A binder for this HicA family toxin, from a bacterial type II toxin-antitoxin system, faced a mixed chemical problem. The site joined a loop rich in basic residues to helices bearing both charged and hydrophobic side chains, and burying charges is costly unless they find partners.

Target sequence: MAKLPRLKAQEAEKLLLKAGFKMVRSKGSHRIYRKGERRIIVPFHTSKTLHPKIVKQILKSIND

Starting nanobody (VHH): EVQLVESGGGVVQPGGSLRLSCAASGFTLRYNLNYWYRQAAGIERELIASIDTNDDEDYVKSVKGRFTISRDNSENTMYLQMNSLRAEDTGLYYCATLMRDPSTGKYILHWGQGTLVTVSS

The two are predicted to dock like this:
């Protein structure tokens, strides 16, 4: 059974950009990425890892 | 072919130390996100340590201060130094890497086979 990795926002951004997402806007500490109809919001808090639900959303979106 | 092979597990007494190794082949550890997980009997596998591409380390509370993750880029091998071992540290230890699977193109965790650590008196 696979377990979710731990990701920081900067690592998630690298994965999203490599998968063809583009950062379309920034709202406060959050950055919004889009690829076609898909939209991912990533909170950029210094030194903190992302919540597991966000990690799951990111991996699902880059793998679809 | 992507492979991760753990070694260094064994039986130790409480308070003892072990160093686990994770030898990688088919890809370069340095450019990927690397992790140690462990699994006690009857429990889901849990993340315990990570090292990113900037060599930033992170640990769960139960191992922080006792375990150290490191990577030797010239040997393409990562390590887990485990000190002050406790009975609750007993389990299978897995290394894992998040990277693109060459055959499917998807980002997934790639796992080793696990190495058994038993802490008992």
């Amino acid at each position: 059974m696979a377990k979710l990795p731990r990701l920081k926002a900067q690592e998630a951004e690298k994965l999203l950009l490599k998968a063809g997402f583009k950062m379309v806007r920034s709202k406060g500490s959050h950055r919004i990425y889009r690829k076609g109809e898909r939209r991912i919001i990533v909170p950029f808090h210094t030194s903190k890892t992302l919540h597991p639900k966000i990690v799951k959303q990111i991996l699902k979106s880059i793998n679809d | 072919e992507v492979q991760l092979v753990e070694s260094g597990g064994g039986v130790v007494q409480p308070g003892g130390s072990l160093r686990l190794s994770c030898a990688a082949s088919g890809f370069t550890l340095r450019y990927n996100l690397n992790y140690w997980y462990r699994q006690a009997a009857g429990i889901e596998r849990e993340l315990i340590a990570s090292i990113d591409t900037n060599d930033d380390e992170d640990y769960v509370k139960s191992v922080k201060g006792r375990f150290t993750i490191s990577r030797d880029n010239s040997e393409n091998t990562m390590y887990l130094q485990m000190n002050s071992l406790r009975a609750e540290d007993t389990g299978l230890y897995y290394c894992a890497t998040l990277m693109r699977d060459p055959s499917t193109g998807k980002y997934i965790l790639h796992w080793g086979q696990g190495t058994l650590v038993t802490v008992s008196s």

All structures here were predictions, and effects on binding were inferred from their computed scores, not measured. Each variant was built on the best design so far, called the working design. Substitutions always refer to the nanobody, numbered sequentially rather than by an antibody scheme.

## Variant 1: position 109

The substitution was L to W at position 109 in CDR3, where leucine rested against target P5. It scored below the starting design. No reliable binding pose emerged, possibly because the indole was too bulky for the space beside the proline.

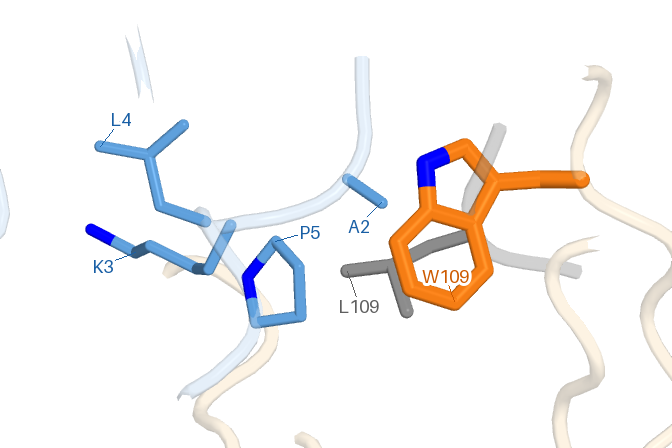
L to W at position 109 near target K3, L4 and P5, with the old side chain gray, the new one orange and target residues blue. Throughout, dashed lines are the polar contacts of just the one model drawn; only those that persist from model to model count as bonds in the text.

## Variant 2: positions 33 and 107

L to A at position 33 (CDR1) came with Y to N at position 107 (CDR3). The leucine had touched target E11, while the tyrosine covered target L15 and I62 and hydrogen-bonded through its backbone to N63. The pair was predicted to diminish binding sharply. The complex could not be modelled confidently, plausibly because both substitutions removed nonpolar surface.

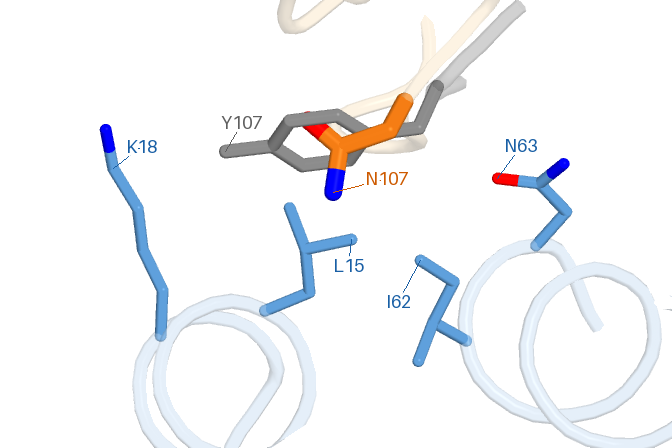
Y to N at position 107, overlaid on the earlier pose, with target L15, I62 and N63.

## Variant 3: positions 55 and 107

D to G at position 55, a CDR2 site without steady contacts, accompanied Y to F at position 107, over target L15 and I62. The variant scored about level with the working design and was not kept. Glycine made no lasting contact, while phenylalanine retained tyrosine's contacts and added target K18, suggesting that the hydroxyl was dispensable.

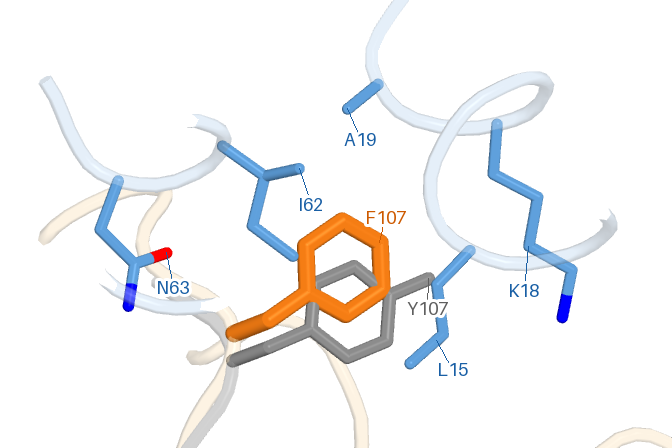
Y to F at position 107 with target L15, K18, I62 and N63.

## Variant 4: positions 53 and 55

In CDR2, T to S at position 53 was paired with D to G at position 55. The threonine had grazed target K14, and the aspartate had no regular partner. The score hardly moved, so the starting design stayed. Serine hydrogen-bonded to target K14, but such a bond may gain little over one to water.

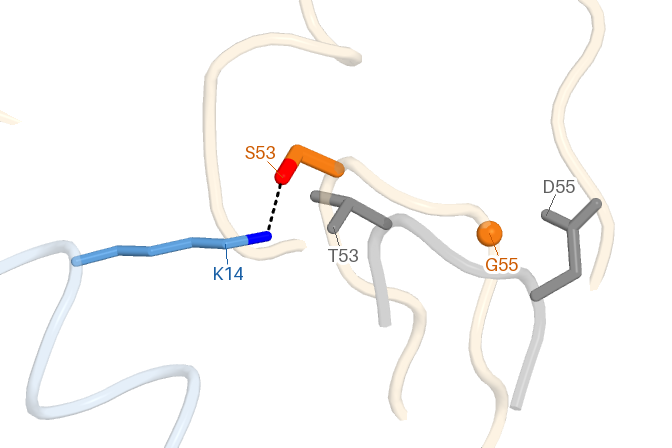
T to S at position 53 and D to G at position 55, with target K14.

## Variant 5: positions 35 and 58

Y to S at position 35 (CDR1) replaced a ring that lay against target P5 and R6 and hydrogen-bonded to the R6 backbone. D to Y at position 58 (CDR2) replaced a salt bridge to the same arginine. The combination was superior by the score and became the working design.

Binder Y58 hydrogen-bonded to target R6 and packed against R6 and T49, while binder T53 gained packing and hydrogen bonds with target E11. Binder S35 had no steady contact, and L33, L98 and L109 lost packing. The CDR2 gains may have outweighed those losses, though neither substitution was tested alone.

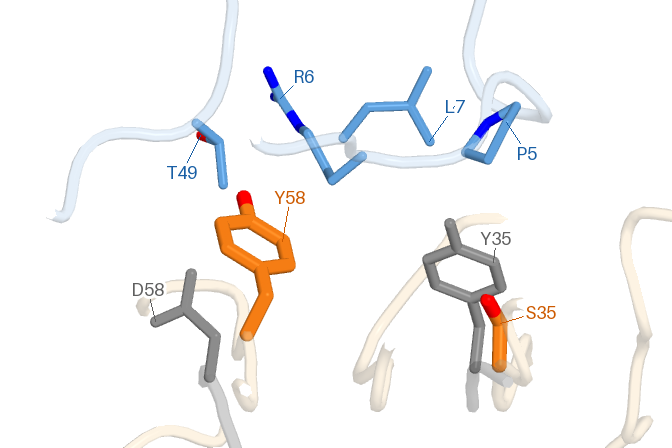
D to Y at position 58 and Y to S at position 35, with target P5, R6 and T49.

## Variant 6: positions 31 and 52

Y to Q at position 31 (CDR1) joined D to R at position 52 (CDR2). The tyrosine had brushed target K18, and the aspartate sat against the like-charged target E11. This variant scored below the working design. Glutamine found no steady partner. Arginine formed a salt bridge with target E11 and a hydrogen bond to the R6 backbone, but approached the positive K8, and binder T53 lost its hold on target E11. One repulsion had apparently been traded for another.

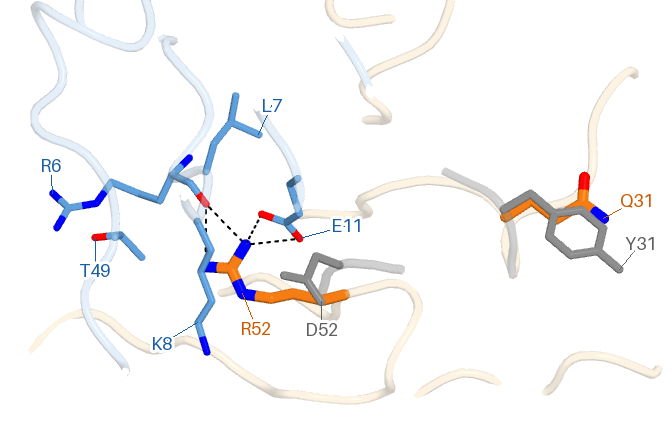
D to R at position 52 and Y to Q at position 31, with target R6, K8 and E11.

## Variant 7: positions 56 and 109

The substitutions were D to L at position 56 (CDR2), which had a salt bridge to target K8, and L to Y at position 109, then only lightly touching target K3 and P5. By the score, the result was far inferior. Its pose was uncertain, and either the missing charge or the larger ring could have been responsible.

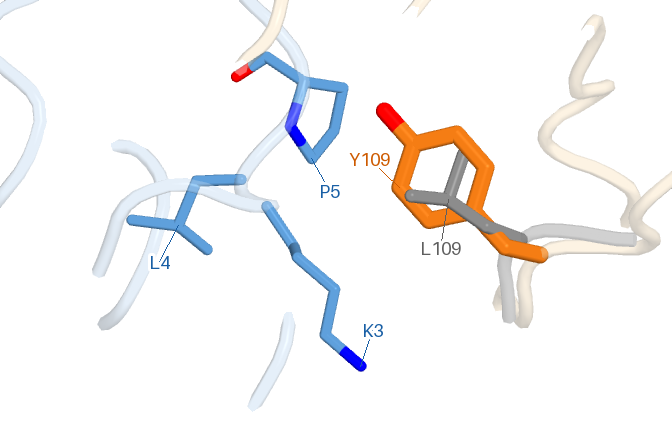
L to Y at position 109, overlaid on the earlier pose, with target K3, L4 and P5.

## Variant 8: positions 53 and 54

T to S at position 53 was combined with N to Q at position 54. Both original CDR2 residues hydrogen-bonded to target K14, and threonine also engaged target E11. Predicted binding was greatly diminished. With no dependable pose, the contacts did not explain why such conservative changes cost so much.

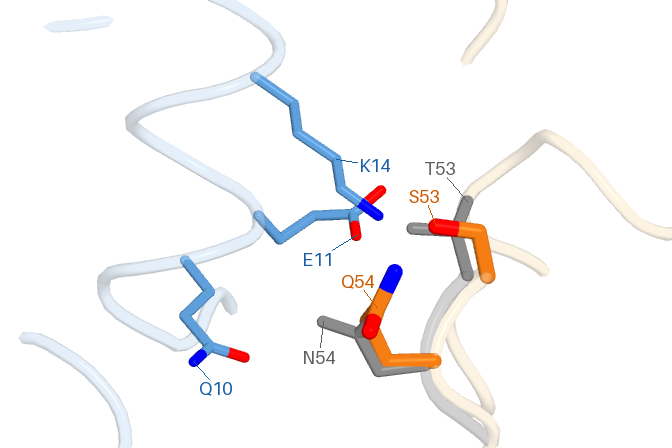
T to S at position 53 and N to Q at position 54, overlaid on the earlier pose, with target E11 and K14.

## Variant 9: position 50

S to D at position 50 changed a CDR2 serine that just reached target R6. It was predicted to boost binding and was carried forward. Aspartate formed a salt bridge with that arginine, the likely source of the gain. Binder D52 also paired with target K8, and binder L98 and L109 returned to target P5, although binder Y37, Y58 and L98 each lost a contact elsewhere.

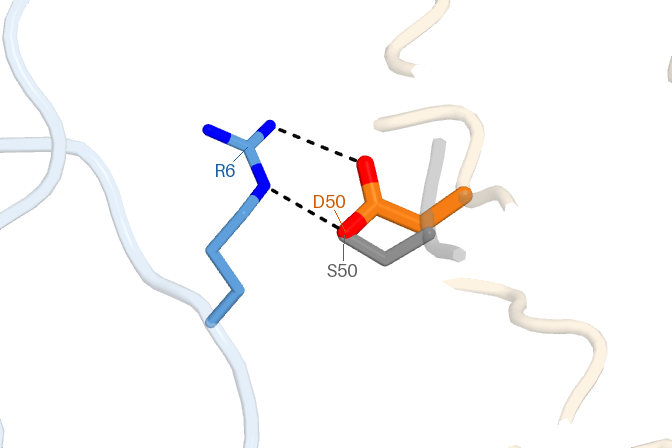
S to D at position 50 with target R6.

## Variant 10: positions 106 and 109

CDR3 received K to R at position 106, which leaned on target N63, and L to V at position 109, which met target K3 and P5. The variant scored far below the working design and could not be placed reliably. Valine may have been too short to reach the proline, but the arginine could also have contributed.

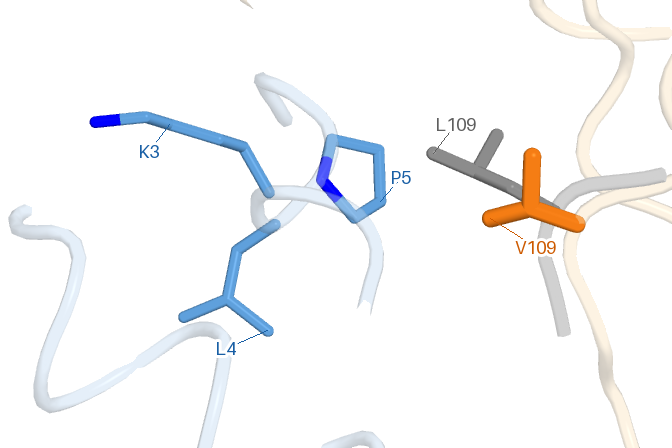
L to V at position 109 with target K3, L4 and P5.

## Variant 11: positions 52 and 58

D to N at position 52 neutralized a residue that paired with target K8 while lying close to E11. Y to D at position 58 replaced the ring against target R6. Together they were predicted to diminish binding severely, and no convincing pose remained. Any relief of repulsion was perhaps outweighed by losing a salt bridge and aromatic packing.

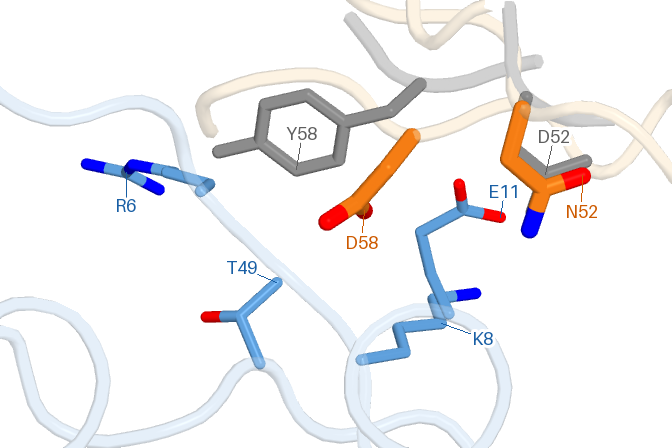
D to N at position 52 and Y to D at position 58, with target R6, K8 and E11.

## Variant 12: positions 58 and 98

Y to E at position 58, beside target R6, came with L to M at position 98, a CDR3 contact for target P5. This pair was much inferior by the score, with an unresolved pose. Another acid near binder D50 may have been a poor substitute for a ring, or flexible methionine may have fitted the proline less well.

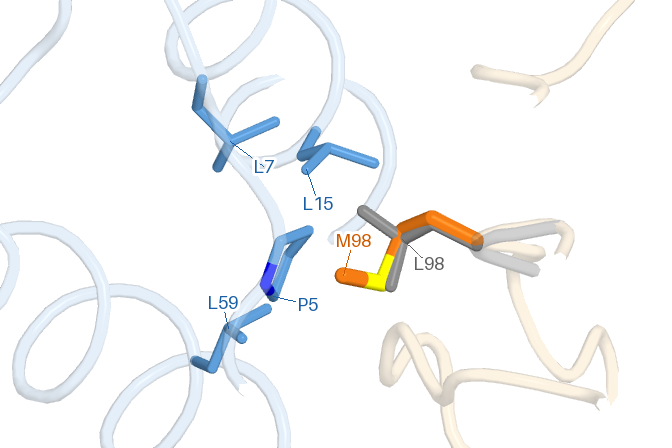
L to M at position 98, overlaid on the earlier pose, with target P5, L7, L15 and L59.

## Variant 13: positions 52 and 107

D to N at position 52, a partner of target K8, was tried with Y to P at position 107, which contacted target L15, I62 and N63. The score fell far below that of the working design, and the model gave no trustworthy arrangement. Beyond the lost charge, proline restricts the backbone and lacks an amide hydrogen, which could have disrupted the backbone bond to target N63.

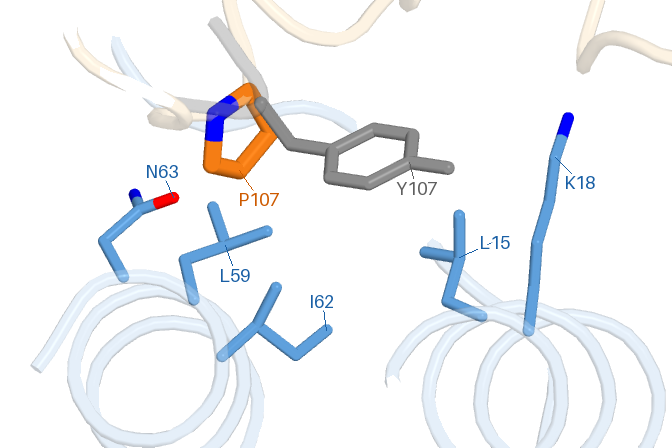
Y to P at position 107 with target L15, I62 and N63.

## Variant 14: positions 35 and 107

S to Y at position 35 replaced a serine without steady contacts, and Y to F at position 107 altered the ring over target L15 and I62. The variant scored above the working design and replaced it. Binder Y35 again packed against target P5 and R6 and bonded to the R6 backbone, while binder F107 added target K18. Binder L33 regained target E11 as binder T53 and N54 lost contacts. Since phenylalanine had seemed neutral in variant 3, the tyrosine was the likelier contributor, though it was not isolated.

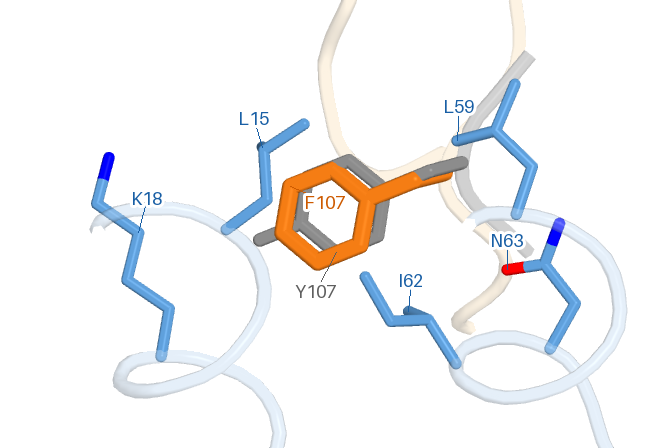
Y to F at position 107 with target L15, K18, I62 and N63.

## Variant 15: position 35

Y to F at position 35 removed only the hydroxyl from the ring against target P5 and R6. The change was predicted to diminish binding. Packing survived, but the hydrogen bond to the target R6 backbone disappeared, which suggested that this bond mattered.

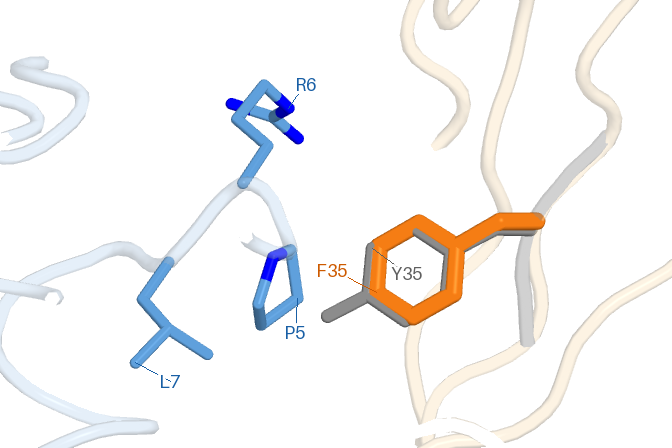
Y to F at position 35 with target P5, R6 and L7.

## Variant 16: positions 58 and 107

Y to F at position 58, against target R6, accompanied F to L at position 107, against target L15, K18 and I62. Superior by the score, this became the working design. Binder F58 still covered the arginine. Binder L107 exchanged target K18 for L59 and kept the other contacts, while binder T53 lost its bond to target K14. Leucine may have suited the aliphatic patch better, but the two effects could not be separated.

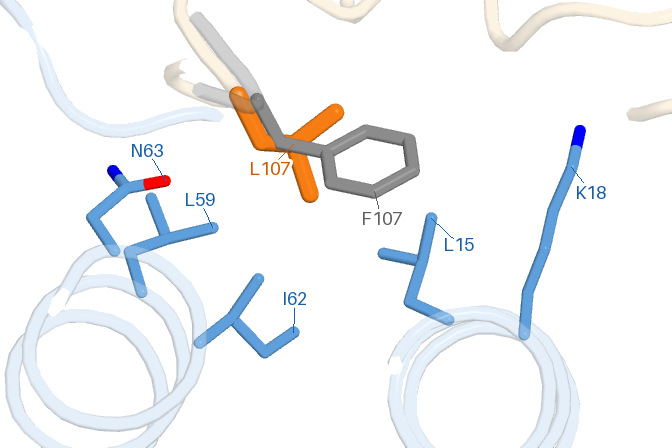
F to L at position 107 with target L15, K18, L59 and I62.

## Variant 17: positions 50 and 53

D to S at position 50 removed the acid paired with target R6, and T to D at position 53 placed one where threonine skimmed target K14. The variant scored below the working design. Serine scarcely reached the arginine, and the new salt bridge to target K14 apparently did not compensate, consistent with variant 9.

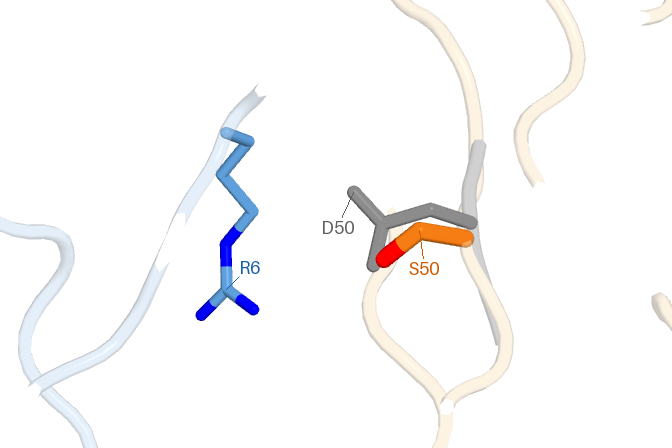
D to S at position 50 with target R6.

## Variant 18: positions 35 and 98

Y to H at position 35 and L to V at position 98 changed two residues touching target P5, the tyrosine also holding R6. They were predicted to diminish binding greatly. No pose was well supported, perhaps because two smaller side chains left the proline poorly covered.

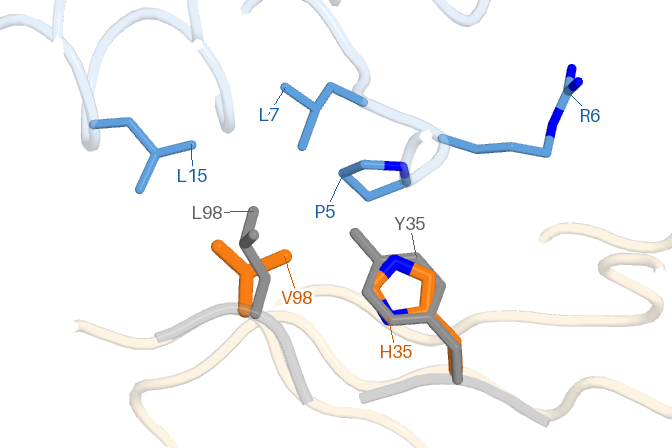
Y to H at position 35 and L to V at position 98, with target P5, R6 and L7.

## Variant 19: positions 35 and 107

Y to N at position 35, the partner of target P5 and R6, was paired with L to F at position 107, on target L15, L59 and I62. The result was far inferior by the score. Asparagine made no steady contact, phenylalanine traded target L59 for K18 and A19, and binder L33 left target E11. New hydrogen bonds from binder Y31 and T53 apparently could not offset these changes. Because phenylalanine had been tolerated earlier, losing the tyrosine was probably the larger cost.

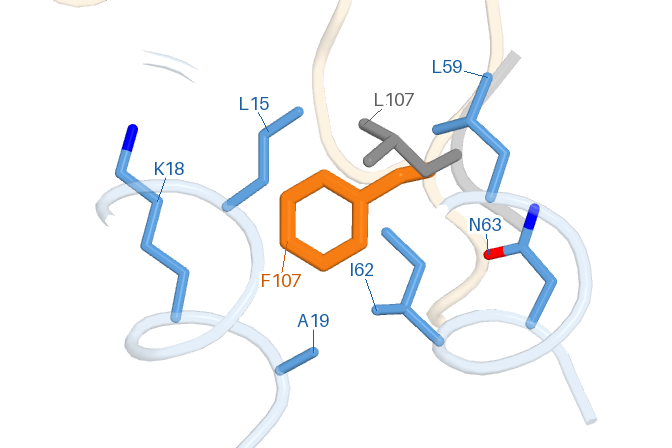
L to F at position 107 with target L15, K18, A19, L59 and I62.

## What the predictions favored

The best design was variant 16, which scored far above the start. Its net substitutions were S to D at position 50, D to F at position 58 and Y to L at position 107.

Final sequence: EVQLVESGGGVVQPGGSLRLSCAASGFTLRYNLNYWYRQAAGIERELIADIDTNDDEFYVKSVKGRFTISRDNSENTMYLQMNSLRAEDTGLYYCATLMRDPSTGKLILHWGQGTLVTVSS

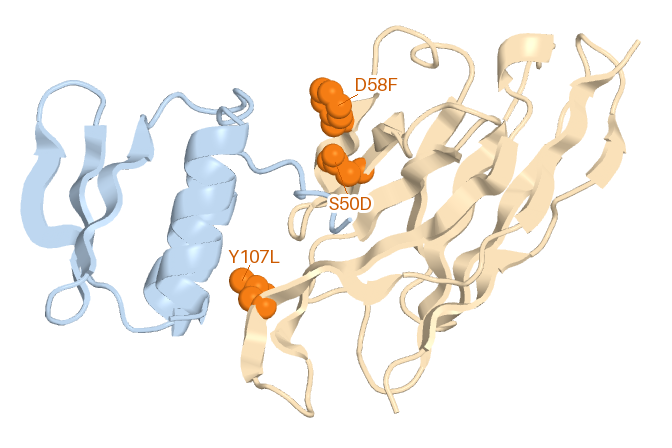
The whole final complex, with the target pale blue, the binder pale orange and side chains that differ from the start as orange spheres.

The predictions favored a binder that surrounded target P5 and R6. On the binder, that meant tyrosine at 35 for both its ring and its hydroxyl, aspartate at 50 and an aromatic ring at 58 for the arginine, and leucines at 98 and 109 for the proline. Binder D52 and D56 paired with target K8. Position 107 suited a hydrophobic residue, leucine in the best design, against target L15, L59 and I62, with its backbone free to bond to N63. The binder's framework residues Y37, E44, L47 and W111 also met the loop but were never varied.

The predictions argued against replacing binder Y35, removing the acid at 50 or enlarging 109. They also disfavored variants that removed the acids at 52 or 56, exchanged the ring at 58 for an acid, altered 98, shortened 109, or put asparagine or proline at 107, although that evidence came only from paired substitutions.